# Reshaping a nanobody against a SnoaL-like domain-containing protein

The surface this nanobody covers on its target, a SnoaL-like domain-containing protein from Actinomycetes, spans helices, strands and loops. It offers aromatic rings, a loop methionine and other nonpolar side chains, mixed with charged and polar groups.

Target sequence: MTIQEARRRLEQYFAEHPPALSGQLYIGSEWWEDADDYLPYWGAREYIVDGRLEFNRMDNLAIFIDKRTGEVRREYFTPNFDKIAGMTRVDAPDA

Starting nanobody: QVQLQESGGGLVQAGGSLRLSCTYSGQVTSSTNFGWFRQAPGKERETVATILDGGTNLQYADAVKGRFTISRDNAKDTVYLEMNSLKPEDTAVYYCASIRKVGRFLGVANWGQGTQVTVSS

In silico complex, binder last:
């Protein structure tokens, strides 16, 4: 699936499964990927855009989107730290 | 694993000062990241201050800028939160935590037990 299809899938996922946030949901334009998955950068707009630290919860789960199936998976950051460290930046602009 | 123990909480009058300490042990290096978080009754836990990148990157919540200072003393295995000009709105349980960082992603790896700070009006 394309990065734009993955972005639409994530938007639908959050509409159906609202995340725990201290602010307004924002899906960034800088994502990460490896051979299998996309990793969105998302959180409160007040943190991601405006830099307000109190809006960065640091307890949200990582969200992976399978490139082949489009499956959305929620996983803890810590067990996936090495996977994430090996990922490559990719642009995911809002269409 | 990182073990964390907070101390220094208590009751203080508005306008007063308090210093929280967080003594750490375990798998810690000079580049380990730490933060202070707080949770007031009926509110979500929020990030107060972080000390990242070996102590070279300090960030604060807007509500505490100019009043709170995070610092680290590697010789004492301790992270501090110096709190000045305290307000009743600062009343919360304060947690120390170790933080993992990969690029832009930050996440708490280990939590302390928390220490109560109560600011009377």
């Amino acid at each position: 699936m394309t990065i734009q299809e993955a972005r639409r899938r994530l938007e639908q996922y959050f509409a159906e499964h609202p995340p725990a946030l201290s602010g307004q949901l924002y899906i960034g334009s800088e994502w990460w990927e490896d051979a299998d998955d996309y990793l969105p950068y998302w959180g409160a707009r007040e943190y991601i855009v405006d830099g307000r630290l109190e809006f960065n919860r640091m307890d949200n789960l990582a969200i992976f989107i399978d490139k082949r199936t489009g499956e959305v998976r929620r996983e803890y950051f810590t067990p996936n730290f090495d996977k994430i460290a090996g990922m490559t930046r990719v642009d995911a602009p809002d269409a | 694993q990182v073990q964390l123990q907070e101390s220094g909480g208590g009751l203080v009058q508005a306008g007063g000062s308090l210093r929280l300490s967080c003594t750490y042990s375990g798998q810690v290096t000079s580049s380990t990241n730490f933060g202070w978080f707080r949770q007031a009754p009926g509110k979500e836990r929020e990030t107060v201050a972080t000390i990242l990148d070996g102590g070279t990157n300090l960030q604060y919540a807007d509500a505490v800028k100019g009043r709170f200072t995070i610092s680290r003393d590697n010789a004492k295995d301790t992270v501090y939160l110096e709190m000045n000009s305290l307000k009743p709105e600062d009343t919360a349980v304060y947690y120390c935590a170790s933080i993992r960082k990969v690029g832009r992603f930050l996440g708490v790896a280990n939590w302390g037990q928390g220490t109560q700070v109560t600011v009377s009006s």

All structures and changes in binding described here are computed, not measured. Residues are numbered sequentially along each chain, rather than by an antibody scheme. Each round makes replacements in the parent, the best binder so far.

## 1. I99M

In the binder's CDR3 loop, Ile99 rests against target Met58. Is the I99M variant a worse binder than the parent?

Prediction: Yes, it is expected to bind worse. Met99 finds no steady contact, and binder Leu106 leaves target Met58 as binder Trp111 reaches it. The flexible side chain may support this patch less well.

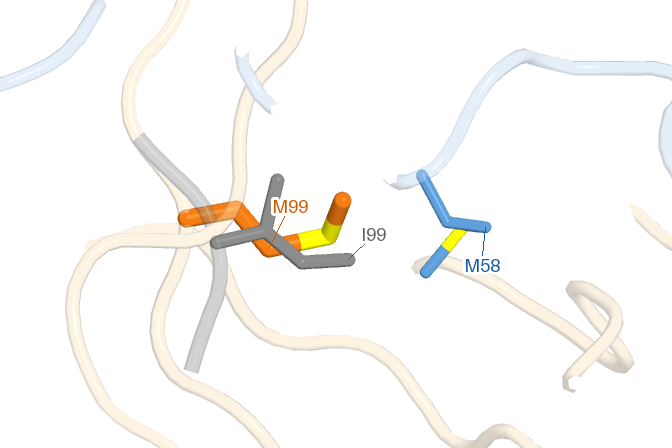
I99M beside target Met58, with the old side chain gray, the new one orange and the target residue blue. Throughout, dashed lines are the polar contacts of just the one model drawn; the text follows the consensus of the predictions, so the two can differ.

## 2. L106M

Binder Leu106, in CDR3, also touches target Met58. Is L106M a help, a hindrance or neither?

Prediction: Neither, really, so the parent stays. Met106 keeps the contact, suggesting that a similarly sized nonpolar side chain can serve here.

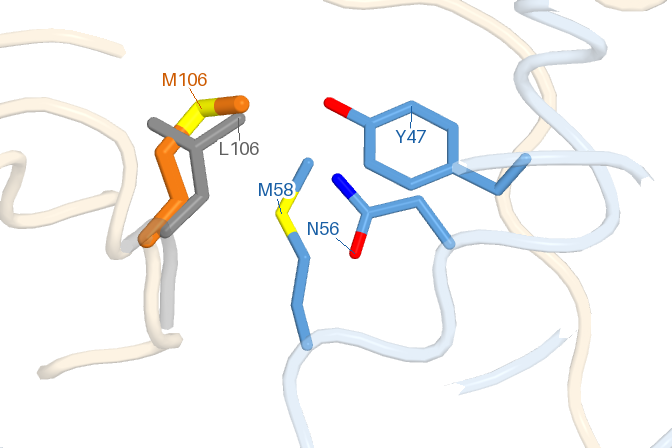
L106M with target Tyr47, Asn56 and Met58.

## 3. R100F/R104W/V108F

In CDR3, Arg100 touches target Phe81, while Arg104 forms a salt bridge with target Glu30 and meets Trp32 and Tyr41. Binder Val108 shares a backbone hydrogen bond with target Met58. What is the verdict on R100F/R104W/V108F?

Prediction: Unfavourable, with weaker computed binding. Phe100 moves to target Phe77, Trp104 trades the salt bridge for a hydrogen bond, and Phe108 bonds to target Asn60. Binder Ile99 and Leu106 lose target Met58. The added rings may distort the loop, but no single replacement can be blamed.

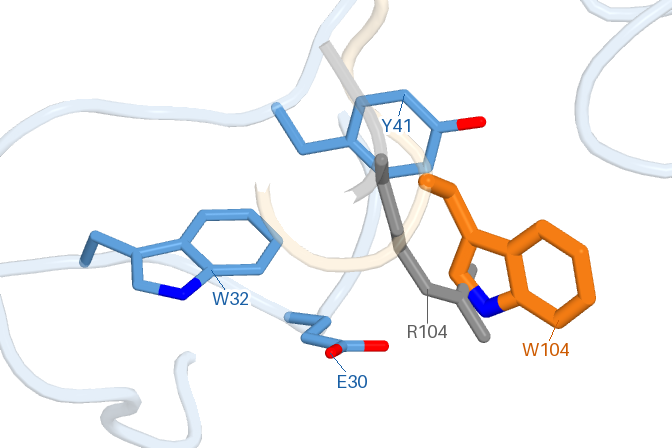
R104W with target Glu30, Trp32 and Tyr41.

## 4. G103R

Gly103, in CDR3, has no steady target contact. Would the G103R variant outcompete the parent?

Prediction: Yes, plausibly it would, and it becomes the parent. Arg103 lies against target Trp32 and Ala85 and hydrogen-bonds to the backbone of Ile84, Ala85 and Met87. Its length probably brings hydrogen-bond donors to carbonyls that glycine cannot reach.

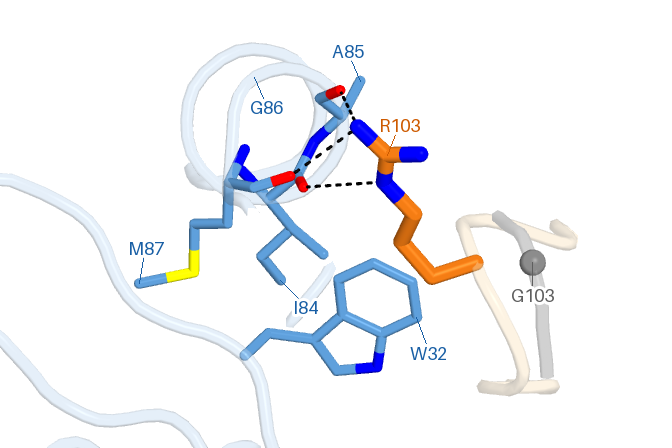
G103R with target Trp32, Ile84, Ala85 and Met87.

## 5. N57R/R103K/A109D

Binder Arg103 holds the contacts just described, whereas Asn57 in CDR2 and Ala109 in CDR3 have no steady partners. Does N57R/R103K/A109D leave affinity intact?

Prediction: No, modelled affinity drops. Lys103 lacks the bond to target Ile84, Asp109 only grazes target Thr78 and Phe81, and binder Arg57 stays unengaged. Binder Phe105 also loses target Pro40. An unpaired charge near a nonpolar ring could be costly, though the individual effects cannot be separated.

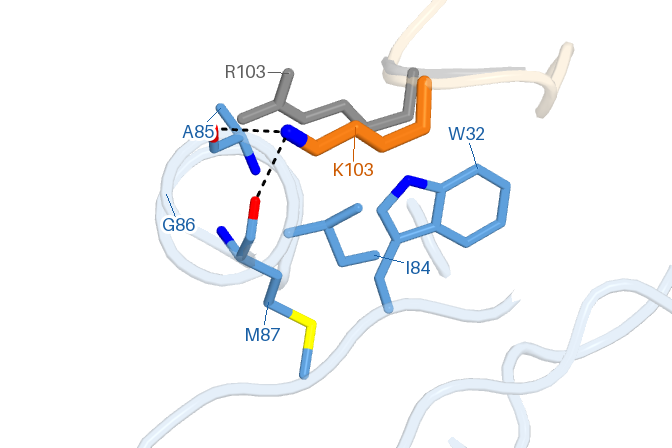
R103K with target Trp32, Ile84, Ala85 and Met87.

## 6. L106F

Binder Leu106 sits against target Met58. What does L106F do to binding?

Prediction: It is expected to impair binding. Phe106 keeps that contact, but binder Arg103 loses its bond to target Ile84. Since methionine is tolerated, the rigid ring's bulk may be the problem.

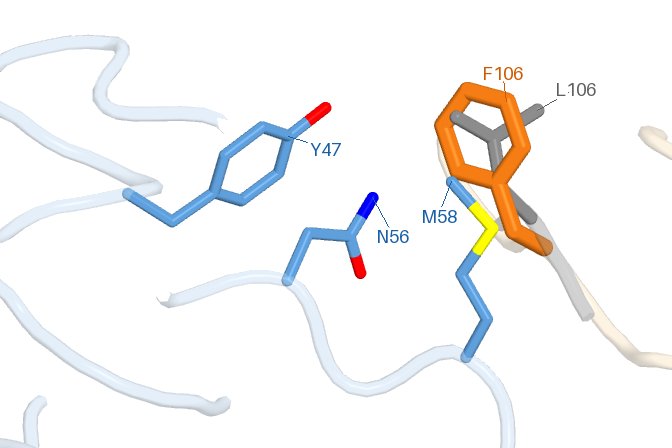
L106F with target Tyr47, Asn56 and Met58.

## 7. K101R

Lys101, in CDR3, only brushes target Phe81. Does K101R make a worse binder than the parent?

Prediction: Yes, computed binding is far worse. Arg101 has no steady contact, while binder Glu44 gains packing against target Arg57. These small changes do not explain so large a loss.

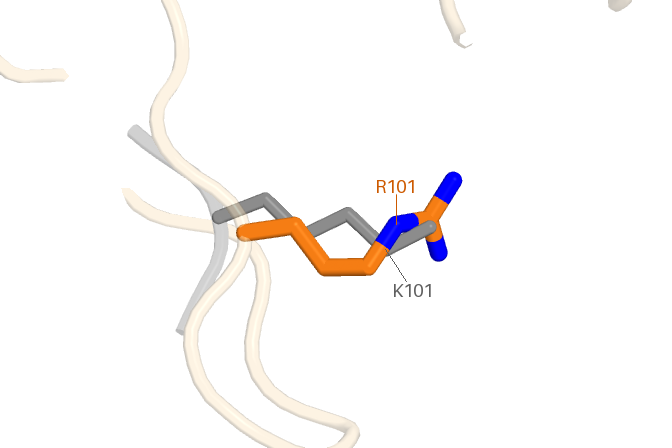
K101R, with no target residue close enough to be drawn.

## 8. R100Y/F105L/G107I

In CDR3, Phe105 nestles among target Trp32, Leu39, Pro40, Tyr41 and Phe77. Binder Arg100 meets target Phe81, and binder Gly107 skims target Met58. Does R100Y/F105L/G107I help, hinder or do neither?

Prediction: It hinders. Tyr100 retains Phe81 and Ile107 reaches target Asn60 and Phe77, but Leu105 keeps only Tyr41 and Phe77. The binder's framework also loses polar links to target Asn56 and Arg57. Leucine may underfill the aromatic pocket, although it is not tested alone.

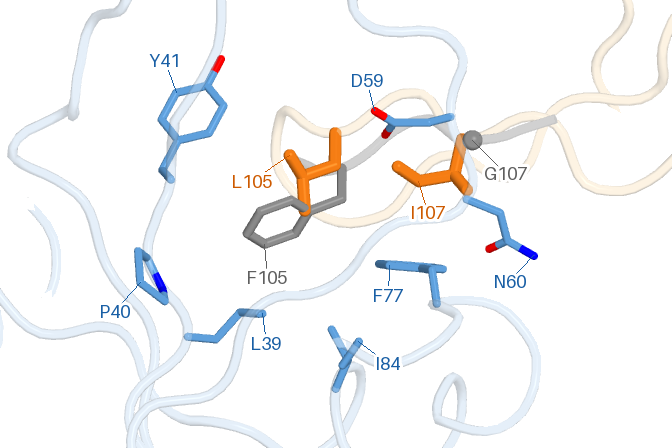
F105L/G107I with target Leu39, Pro40, Tyr41, Asn60 and Phe77.

## 9. I99W

Binder Ile99 leans on target Met58. What is the verdict on I99W?

Prediction: Strongly unfavourable, with much weaker binding expected. No reliable bound arrangement emerges, so new contacts cannot be described. Tryptophan's fused rings may be too broad for the site.

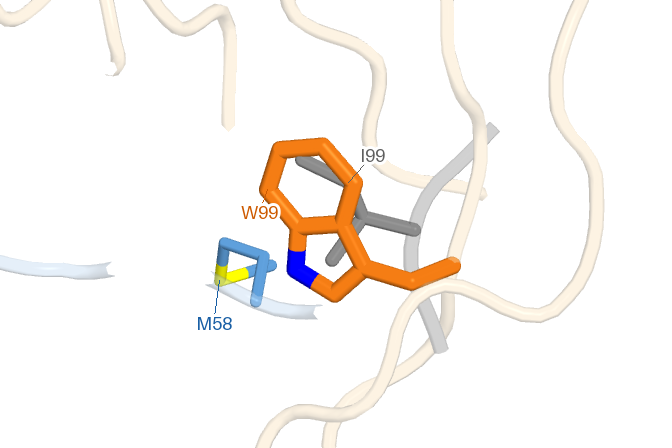
I99W with target Met58.

## 10. V108P

The backbone of binder Val108 hydrogen-bonds to that of target Met58. Would the V108P variant outcompete the parent?

Prediction: No, plausibly it would lose by a wide margin. Pro108 bonds to target Thr78 instead, and binder Thr50, Asp62 and Arg103 lose interactions. Proline lacks an amide hydrogen and restricts the backbone, which probably disturbs how the loop sits.

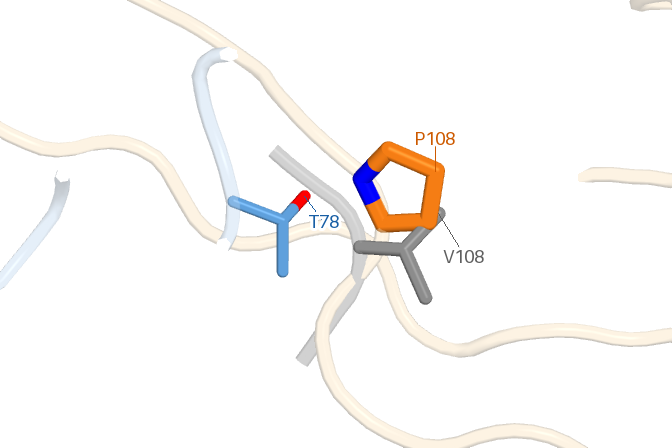
V108P near target Thr78, with the old binder laid onto the new pose.

## 11. V102A

Val102, in CDR3, touches Phe81, Ile84 and Ala85 on a target helix. Does V102A leave affinity intact?

Prediction: Yes, modelled affinity is about the same, and the parent is kept. Ala102 reaches the same residues, so valine's extra methyl groups seem to add little.

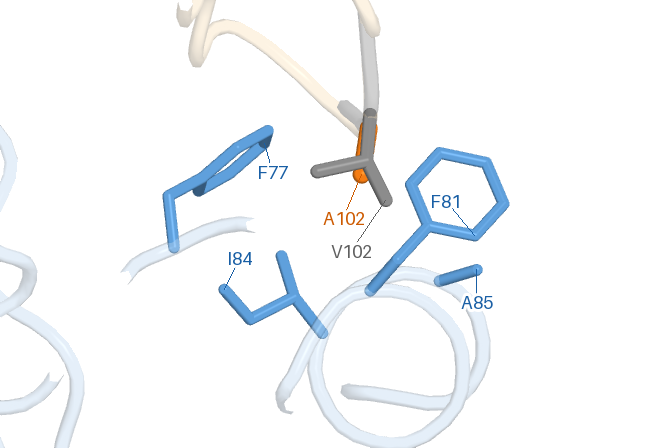
V102A with target Phe77, Phe81, Ile84 and Ala85.

## 12. I99Y

Binder Ile99 makes a nonpolar contact with target Met58. What does I99Y do to binding?

Prediction: It enhances computed binding and is carried forward. Tyr99 both touches Met58 and hydrogen-bonds to its backbone. The pose shifts: binder Thr50 and Leu52 reach Met58 as binder Phe37 leaves it, binder Thr47 loses target Leu53, and binder Glu44 switches its salt bridge from target Arg57 to Arg74. Tyrosine's hydroxyl, absent from isoleucine, methionine and tryptophan, may make the difference.

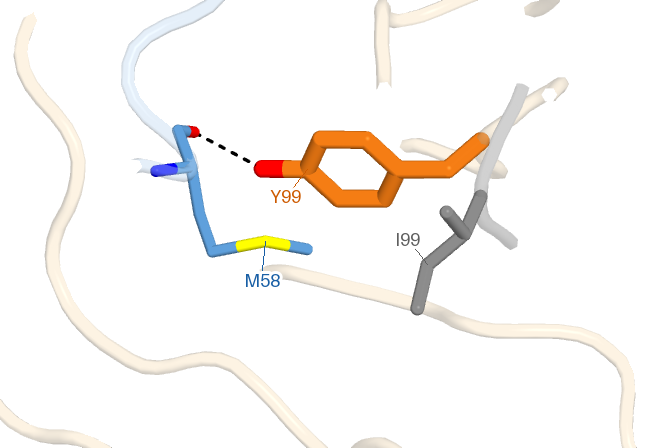
I99Y with target Met58.

## 13. N57K/R103Y/V108T

Binder Asn57 now hydrogen-bonds to the backbone of target Leu53, and binder Val108 bonds to target Asn60 and Thr78. Binder Arg103 still grips the target backbone at Ile84, Ala85 and Met87. Is N57K/R103Y/V108T a worse binder than the parent?

Prediction: Yes, it is expected to bind far worse. The variant has no dependable pose, so contacts cannot identify the cause. Tyrosine may be unable to reproduce arginine's bonds.

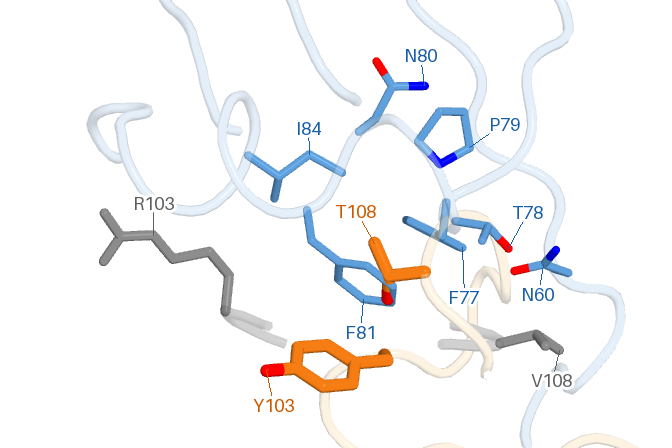
R103Y/V108T laid onto the parent's pose, near target Asn60, Thr78, Phe81 and Ile84.

## 14. R100H

Binder Arg100 lies against target Phe81. Is R100H a help, a hindrance or neither?

Prediction: A major hindrance. His100 still meets Phe81, but the pose shifts, restoring earlier framework contacts and pulling binder Thr50 and Leu52 off target Met58. Arginine's reach and positive charge may suit the aromatic ring better.

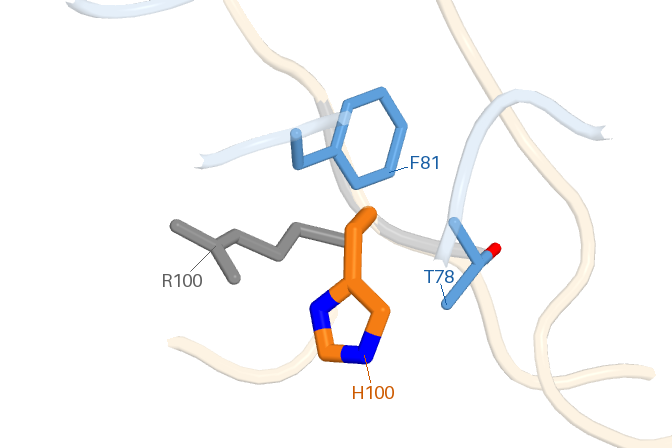
R100H with target Thr78 and Phe81.

## 15. R104F

Binder Arg104 touches target Tyr41 and forms a salt bridge with target Glu30. What is the verdict on R104F?

Prediction: Unfavourable, with weaker modelled binding. Phe104 contacts both residues and target Trp32, but loses the salt bridge. A bulky nonpolar ring may be a poor neighbour for charged Glu30.

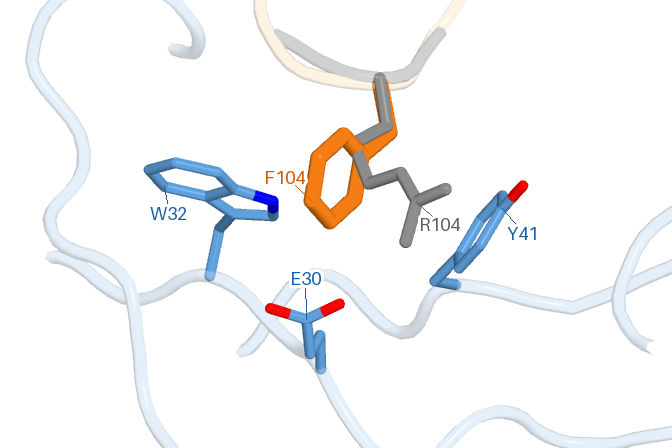
R104F with target Glu30, Trp32 and Tyr41.

## 16. N57K/R103K/R104A

Binder Asn57 engages target Leu53, binder Arg103 bonds to target Ile84, Ala85 and Met87, and binder Arg104 pairs with target Glu30. Would N57K/R103K/R104A outcompete the parent?

Prediction: Yes, plausibly it would, and all three replacements are kept. Lys57 touches Leu53 without the hydrogen bond, joined by binder Asp53. Lys103 retains the bonds to Ala85 and Met87, while Ala104 touches only target Tyr41. The salt bridge thus appears dispensable in this combination. The contacts do not readily explain the gain, and no replacement can take sole credit.

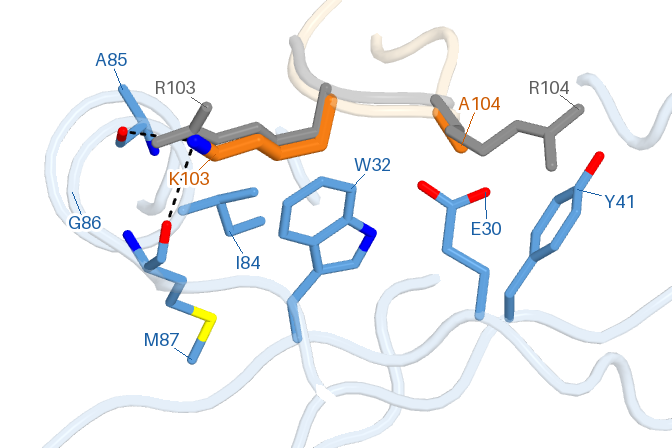
R103K/R104A with target Glu30, Trp32, Tyr41, Ala85 and Met87.

## The resulting design

The best design overall carries N57K/I99Y/G103K/R104A relative to the start. It is predicted to bind far better, with a confidently modelled interface.

Final sequence: QVQLQESGGGLVQAGGSLRLSCTYSGQVTSSTNFGWFRQAPGKERETVATILDGGTKLQYADAVKGRFTISRDNAKDTVYLEMNSLKPEDTAVYYCASYRKVKAFLGVANWGQGTQVTVSS

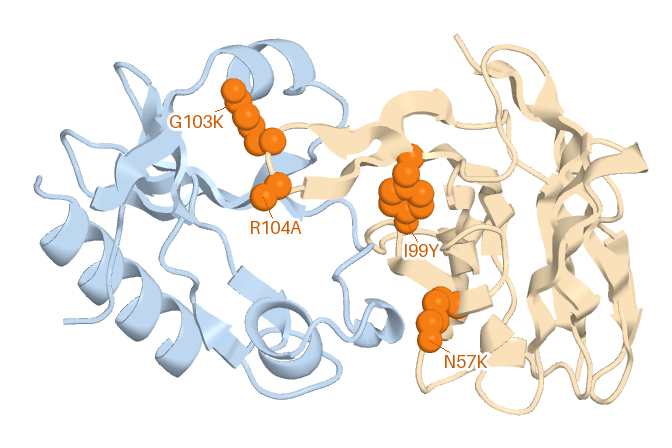
The whole final complex, with the target pale blue, the binder pale orange and side chains that differ from the start as orange spheres.

## What this target wants

The predictions favour an interface carried by CDR3, with support from CDR2. Around target Met58, they prefer tyrosine at binder position 99 and leucine or methionine at 106. At binder position 103, they favour a long, positive hydrogen-bond donor that reaches the target backbone near Ala85. Binder Arg100 against target Phe81 and binder Phe105 in the aromatic pocket look worth keeping. A small nonpolar side chain suffices at 102, and alanine works at 104 alongside lysines at 57 and 103.

The predictions argue against methionine or tryptophan at binder position 99, histidine at 100, arginine at 101, phenylalanine at 104 or 106, and proline at 108. On this surface, they reward hydrogen bonds to the target's backbone more than added nonpolar bulk.